# Mutating a helical minibinder against a Sporichthya C40 peptidase

## Target and starting design

The target is a C40 family peptidase from Sporichthya, possibly a single domain of the full protein.

Target sequence: MSLPKRAAGITLAATLTLPVAASTLDLRGSSQAEATTTVAAVERAPAPSPRANRAAARAALSERTIKVASRYKGVPYRFGGTTPRGFDCSGYTRFVFAKLHKKLPRTSQQQFNAAHRVKHPRVGDLLFYHSGSRNGPVYHVVIYAGHSRVWHAPNPGTRVKRGKIYAQHWTAGRF

Starting binder sequence: MLKKLRKMFKKMMKMYRKMMKQFKKQDKGSDKQREKRDQIFHAFEEVMKRMEMEMEKKEKKKRKR

Computed backbone of the complex, before any changes:
Amino acid sequence: MSLPKRAAGITLAATLTLPVAASTLDLRGSSQAEATTTVAAVERAPAPSPRANRAAARAALSERTIKVASRYKGVPYRFGGTTPRGFDCSGYTRFVFAKLHKKLPRTSQQQFNAAHRVKHPRVGDLLFYHSGSRNGPVYHVVIYAGHSRVWHAPNPGTRVKRGKIYAQHWTAGRF
Amino acid sequence: MLKKLRKMFKKMMKMYRKMMKQFKKQDKGSDKQREKRDQIFHAFEEVMKRMEMEMEKKEKKKRKR
Repeated sequence: MSLPKRAAGITLAATLTLPVAASTLDLRGSSQAEATTTVAAVERAPAPSPRANRAAARAALSERTIKVASRYKGVPYRFGGTTPRGFDCSGYTRFVFAKLHKKLPRTSQQQFNAAHRVKHPRVGDLLFYHSGSRNGPVYHVVIYAGHSRVWHAPNPGTRVKRGKIYAQHWTAGRF
Repeated sequence: MLKKLRKMFKKMMKMYRKMMKQFKKQDKGSDKQREKRDQIFHAFEEVMKRMEMEMEKKEKKKRKR
């Protein structure tokens, strides 16, 4: 049950010790310089890196994308539809992304052609369903919601919903 | 040009509506059958959307002075 002694403390030390040696200019100093360097690092926690800031912004965008996508659950499918009065598949994605200040082309094939292709989908990415193979023509576009689920306007007679990935061939793209 | 495009679009819309009625009768089926039906529907829709965009573009040119 209990713990231990974390021995676990040693793992933290492993990440922190790199420095003492990594900072060749600090050098030499024995105990006091090391302690000062360590204390200074702790007291002045480093500012978030530009990479961490970009990662946080991307996570927030993913969350916003799904929040907007789910808001229109139940909107009926309508050929040519691009508003909450009715959507087709690419009209729905276009509308959602317009709320994110991103202008998508009108058709699903055009959206595929314009997107940055990615290998591993992230929440908020578009998935493009292809005929024949992943090199075949695009016939459907959906918004990835994680856990093999999507938001989409599926087909006539249905409404915007959260569904599963059912296509045999699909790719992911990001705007 | 615009007349011909509108005529073709009306023909495709008629075919699209006929397909919807037929596939509604066959709404039951496996995931593979649904995928195939969806491919046909969406392929038709992609073509018709491009035609619609082209007609709208030509109508805007016609309204300019």

The site consists mostly of loops, with aromatic side chains (Y77, F79, Y139, Y166), a polar stretch from R106 to Q110, and the acidic D88. The 65-residue binder meets it mainly through helix 2, assisted by helix 1. Residues numbered above 65 belong to the target, and all mutations are in the binder.

Structures and effects on binding are all computed, not measured. Each trial is compared with the template, the best design up to that point.

## Trial 1: E35D + F41A + M48P + M53Q

In helix 2, E35 hydrogen-bonds to target Y139 and the Q168 backbone, while F41, M48 and M53 rest against P156, F79 and R106, respectively. The variant is far less likely to bind, by the model, and has no reliable placement. A helix-breaking proline at 48 is a plausible cause, but the mutations are not separated.

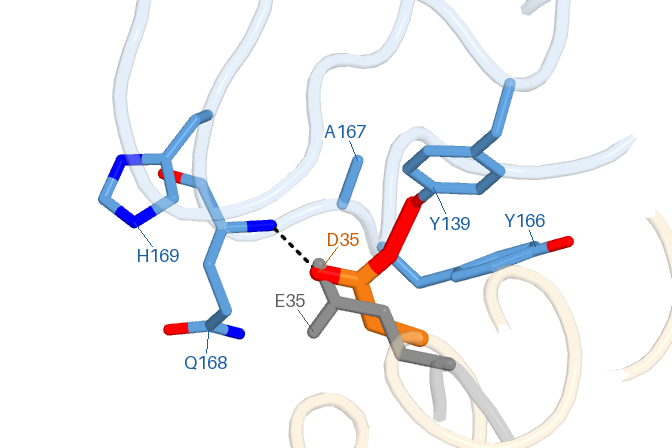
E35D near target Y139, Y166 and Q168, with the old side chain gray, the new one orange and target residues blue. In every panel, a dashed line is a polar contact in that particular model; the discussion ignores those that don't recur across predictions.

## Trial 2: E45N

E45, in helix 2, hydrogen-bonds to target Y77 and lies against Y77 and F79. Asparagine yields a far poorer predicted binder with no dependable pose. The shorter, neutral side chain may fail to reach Y77, and it is also less suited to a helix.

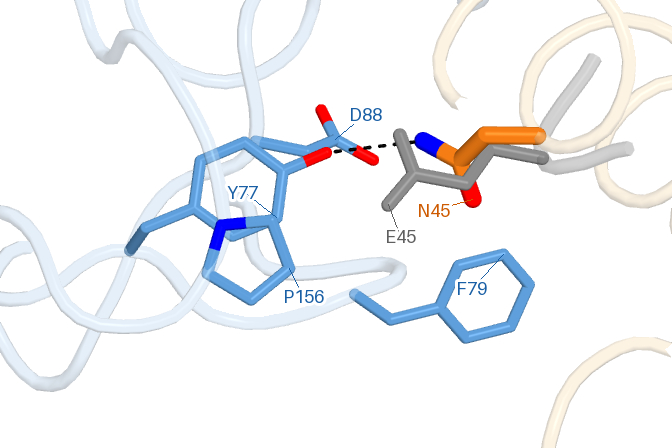
E45N with target Y77, F79 and D88.

## Trial 3: M53Q

M53, late in helix 2, leans on target R106. With glutamine, the design is more likely to bind, by the model, and becomes the template. Q53 hydrogen-bonds to target Q110, suggesting that an amide suits this polar edge. The gain comes despite lost hydrogen bonds from D38 to Y166 and from E46 to T107.

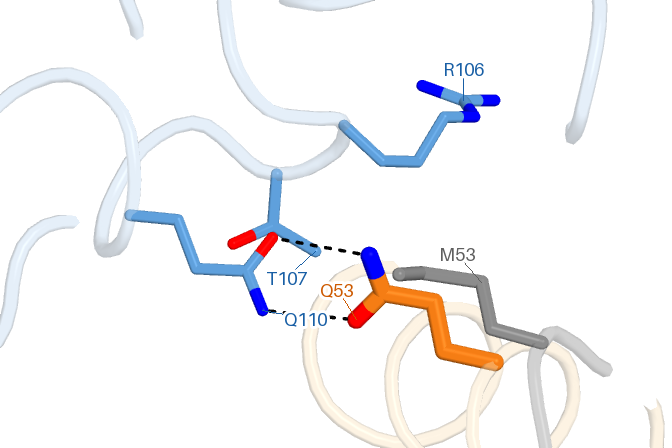
M53Q with target R106, T107 and Q110.

## Trial 4: D38H

D38, in helix 2, now contacts and hydrogen-bonds to target N155. Predicted binding is about the same with histidine, so the template stays. H38 makes the same interactions, which suggests that this contact needs no negative charge.

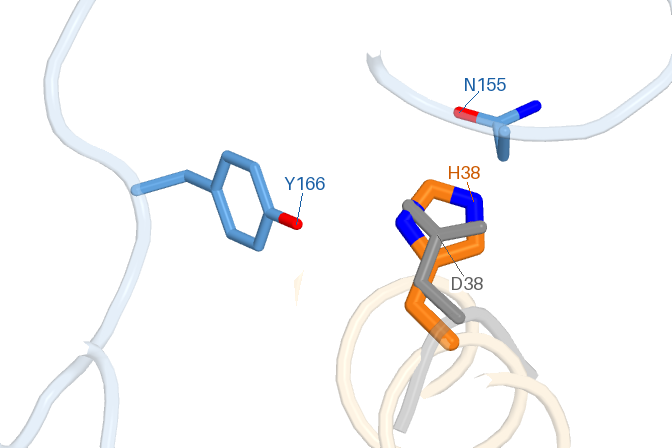
D38H with target N155 and Y166.

## Trial 5: Y16I + K49E

Y16, in helix 1, grazes target F79 and P156. K49, in helix 2, forms a salt bridge with D88 and a hydrogen bond to S90, although it sits near the like-charged R106. The pair makes a far poorer predicted binder that the model cannot place confidently. Repulsion between E49 and D88 is a likely cause, though Y16I may contribute.

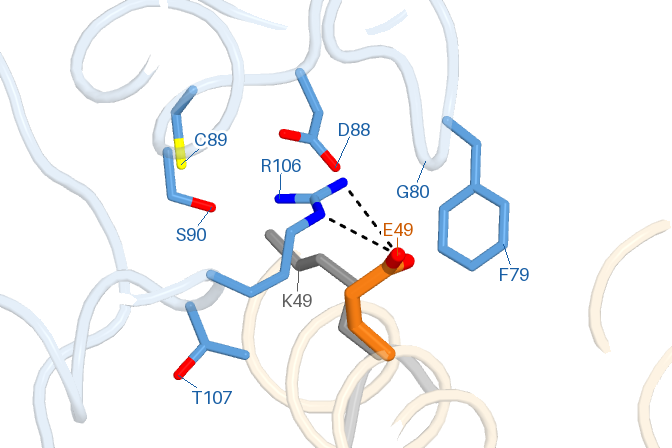
K49E with target D88, S90 and R106.

## Trial 6: F9M + E45W

F9, in helix 1, only brushes target F79, whereas E45 holds the hydrogen bond to Y77. By the model, binding becomes much less likely, and no trustworthy pose emerges. Tryptophan removes the carboxylate and may crowd Y77 and F79, but its effect is not isolated from F9M.

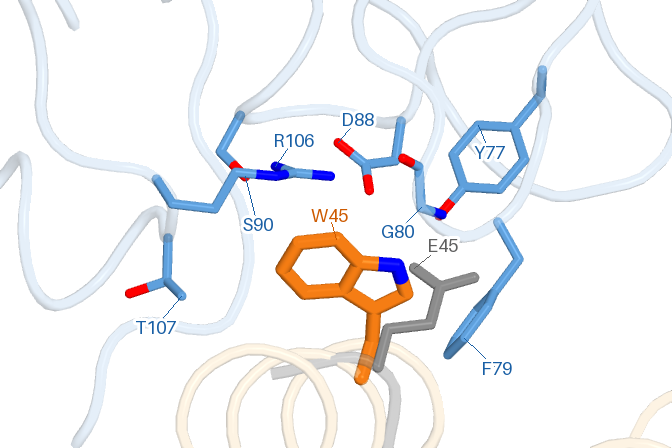
E45W with target Y77, F79 and D88.

## Trial 7: E35H + A43L

In this template, E35 lies against target Y166 without its original hydrogen bonds, and A43, also in helix 2, scarcely reaches Y139. The result is a better predicted binder, and both mutations are carried forward. H35 keeps the Y166 contact, while L43 settles against Y139. Added nonpolar contact could explain the gain, although neither mutation is tested alone.

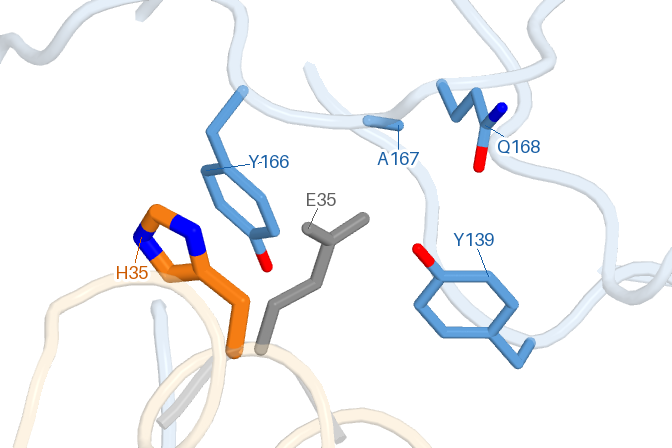
E35H with target Y139, Y166 and Q168.

## Trial 8: H42G

H42, midway along helix 2, contacts target Y77, Y139, H140 and N155, and hydrogen-bonds to H140 and the P154 backbone. Glycine makes the design more likely to bind, by the model, and enters the template. G42 retains only a faint contact with Y139, while K49 gains one with T107. The lost contacts do not explain the improvement; removing a bulky ring may let the helix seat more comfortably.

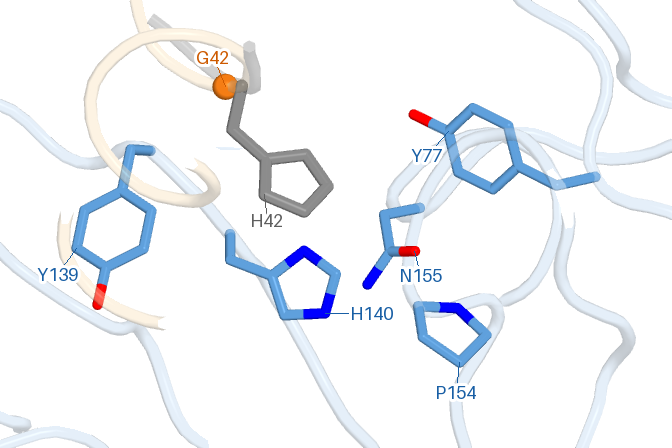
H42G with target Y77, Y139, H140 and P154.

## Trial 9: D38H

With G42 in place, D38 only skims target Y139, N155 and Y166. Histidine leaves predicted binding essentially unchanged and is not kept. H38 nevertheless contacts H140, N155 and Y166, with hydrogen bonds to Y166 and the P154 backbone. As in trial 8, the richness of the contacts is a poor guide to the outcome.

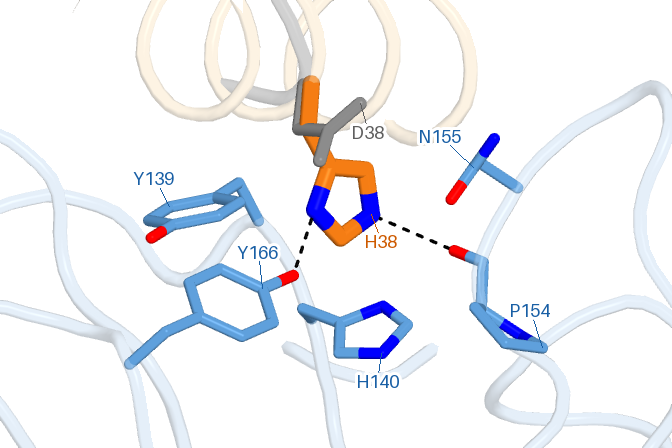
D38H with target H140, P154, N155 and Y166.

## Trial 10: M13Y

M13, in helix 1, rests on target F79. The tyrosine variant is about as likely to bind, by the model, and the template stands. Y13 makes only glancing contact with F79, and the contacts of Y16 with F79 and K49 with T107 disappear. The prediction apparently tolerates looser packing here.

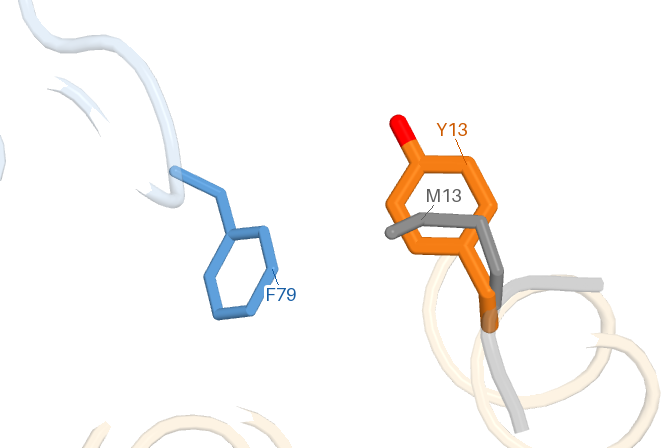
M13Y with target F79.

## Trial 11: Y16R + Q39I + E46Y + Q53E

Y16 contacts target F79. In helix 2, Q39 hydrogen-bonds to S131, E46 to the S108 side chain and the S108 and Q109 backbone, and Q53 to Q110. This combination is a much poorer predicted binder, with an unresolved placement. Tyrosine probably cannot reproduce the compact hydrogen bonding of the E46 carboxylate, but any of the mutations could share the blame.

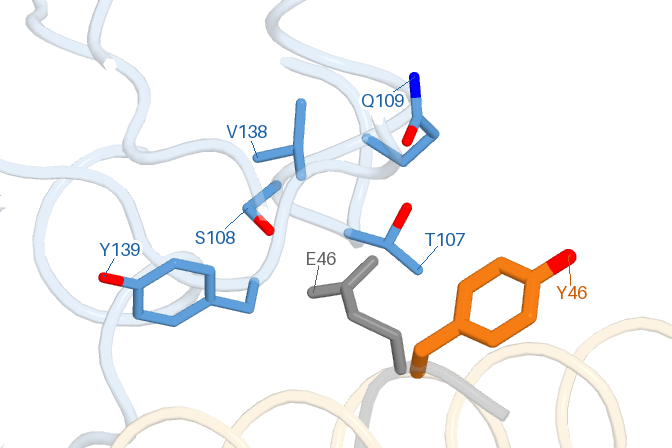
E46Y with target T107, S108 and Q109, shown with the variant laid onto the earlier design's pose.

## Trial 12: R50M

R50, in helix 2, makes marginal contact with target T107 and Q110. Methionine produces neither a better nor a poorer predicted binder and is not adopted. M50 has no persistent target contact, consistent with a peripheral position.

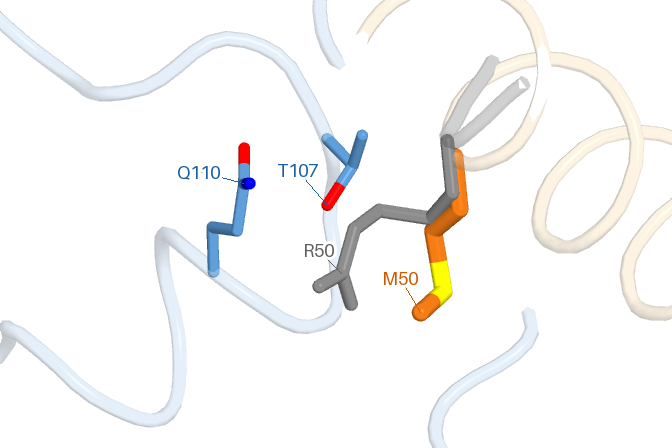
R50M with target T107 and Q110.

## Trial 13: F9R + E46K

F9 sits at the fringe of target F79, and E46 hydrogen-bonds to S108 and Q109. The model finds this variant far less likely to bind and gives it no credible pose. Lysine cannot accept hydrogen bonds from backbone amides as glutamate can, which may explain the loss, though F9R is not excluded.

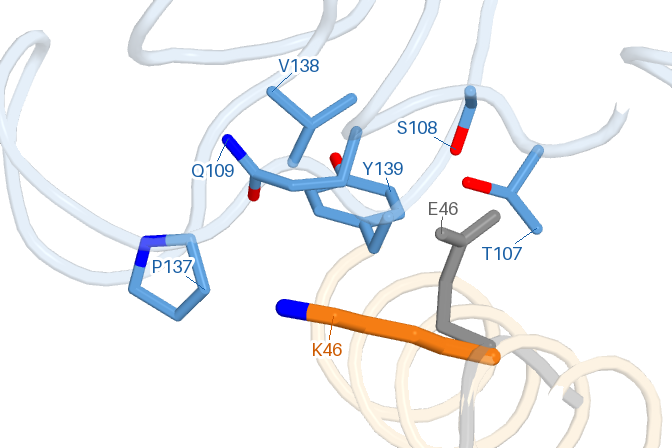
E46K with target T107, S108 and Q109.

## Trial 14: Y16W + E45S

Y16 and E45 both contact target F79, and E45 also hydrogen-bonds to Y77. The double mutant is a poorer predicted binder and is set aside, although it keeps a defined pose. W16 and S45 both touch F79, and F41 gains contact with Y77. The missing hydrogen bond to Y77 may be the cost, but its loss alone would not explain the larger drops in trials 2 and 6.

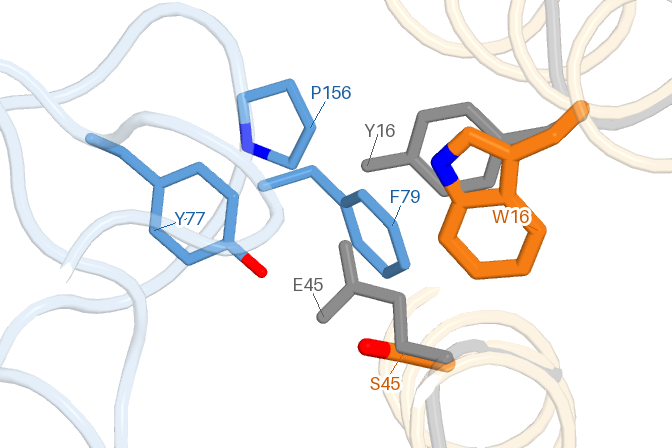
E45S and Y16W with target Y77, F79 and P156.

## Trial 15: Q39A + F41W + E46N + M48W

Along helix 2, Q39 engages target S131 and Y139, F41 meets P156, E46 bonds to S108 and Q109, and M48 covers F79. Binding is far less likely, by the model, and the pose is uncertain. Shorter side chains at 39 and 46 may forfeit hydrogen bonds, while the tryptophans may crowd the interface; these effects cannot be separated.

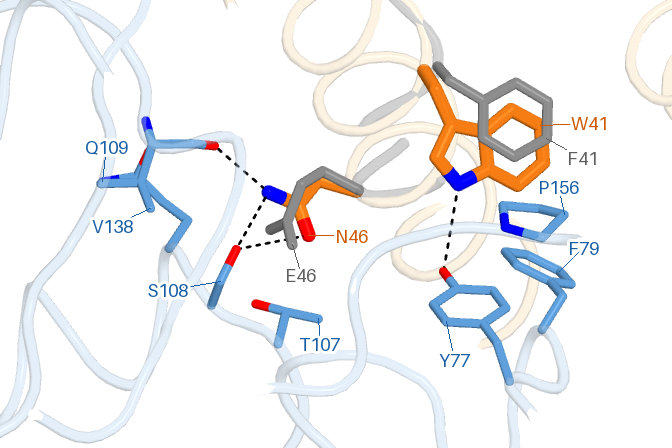
E46N and F41W with target F79, S108, Q109 and P156.

## Trial 16: M20V + D38H + Q39E + F41L

M20, in helix 1, and F41 both lie against target P156. D38 is loosely near Y139, N155 and Y166, and Q39 hydrogen-bonds to S131. Together the mutations give a better predicted binder, which becomes the template. V20 keeps the P156 contact, L41 nearly loses it, H38 meets N155, and E39 preserves the interactions with S131 and Y139. These contacts offer no clear explanation. D38H alone made little difference earlier, so the gain probably involves the other mutations.

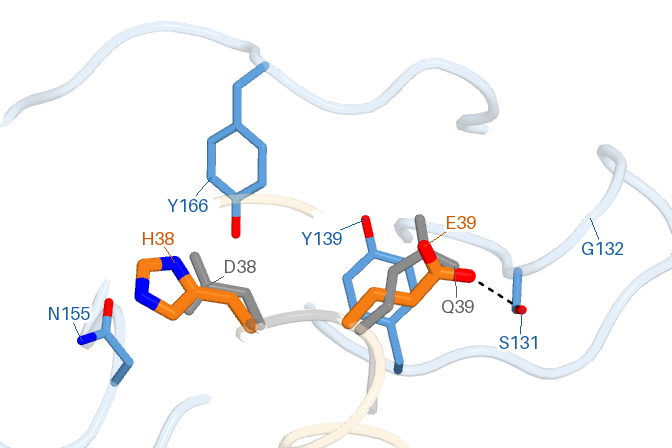
Q39E and D38H with target S131, Y139, N155 and Y166.

## Final design

The best design carries M20V + E35H + D38H + Q39E + F41L + H42G + A43L + M53Q. It is a far better predicted binder than the starting design, with a confidently modelled interface.

Final binder sequence: MLKKLRKMFKKMMKMYRKMVKQFKKQDKGSDKQRHKRHEILGLFEEVMKRMEQEMEKKEKKKRKR

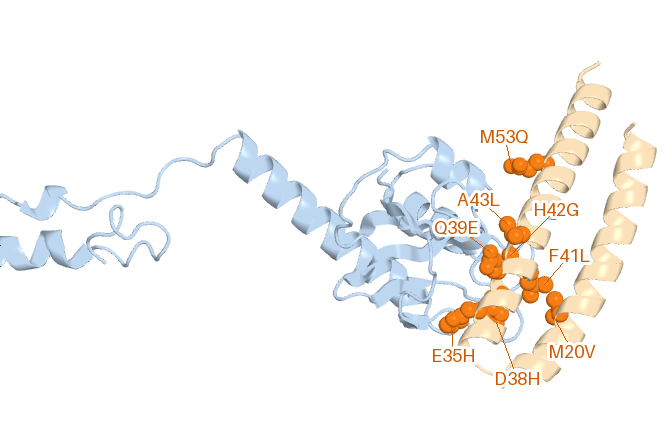
The final complex, with the target pale blue, the binder pale orange and side chains that differ from the start as orange spheres.

## What the target wants from a binder

The predictions favor keeping three charged residues on helix 2: E45 for target Y77, E46 for S108 and Q109, and K49 for D88 and S90. Every variant that replaces one is a poorer predicted binder, although only position 45 is tested alone.

Single mutations support glycine at 42 and glutamine at 53, facing target Q110. Combined mutations support leucine at 43 against Y139, histidine at 35 against Y166, and glutamate at 39 toward S131. M13, Y16 and M48 supply hydrophobic contact with F79, and V20 with P156. Positions 13, 38 and 50 tolerate the substitutions tried.

The predictions argue against shortening or enlarging E45 and E46, reversing the charge at 46 or 49 and, more tentatively, placing proline within helix 2. They also caution against keeping a side chain merely because it makes many contacts.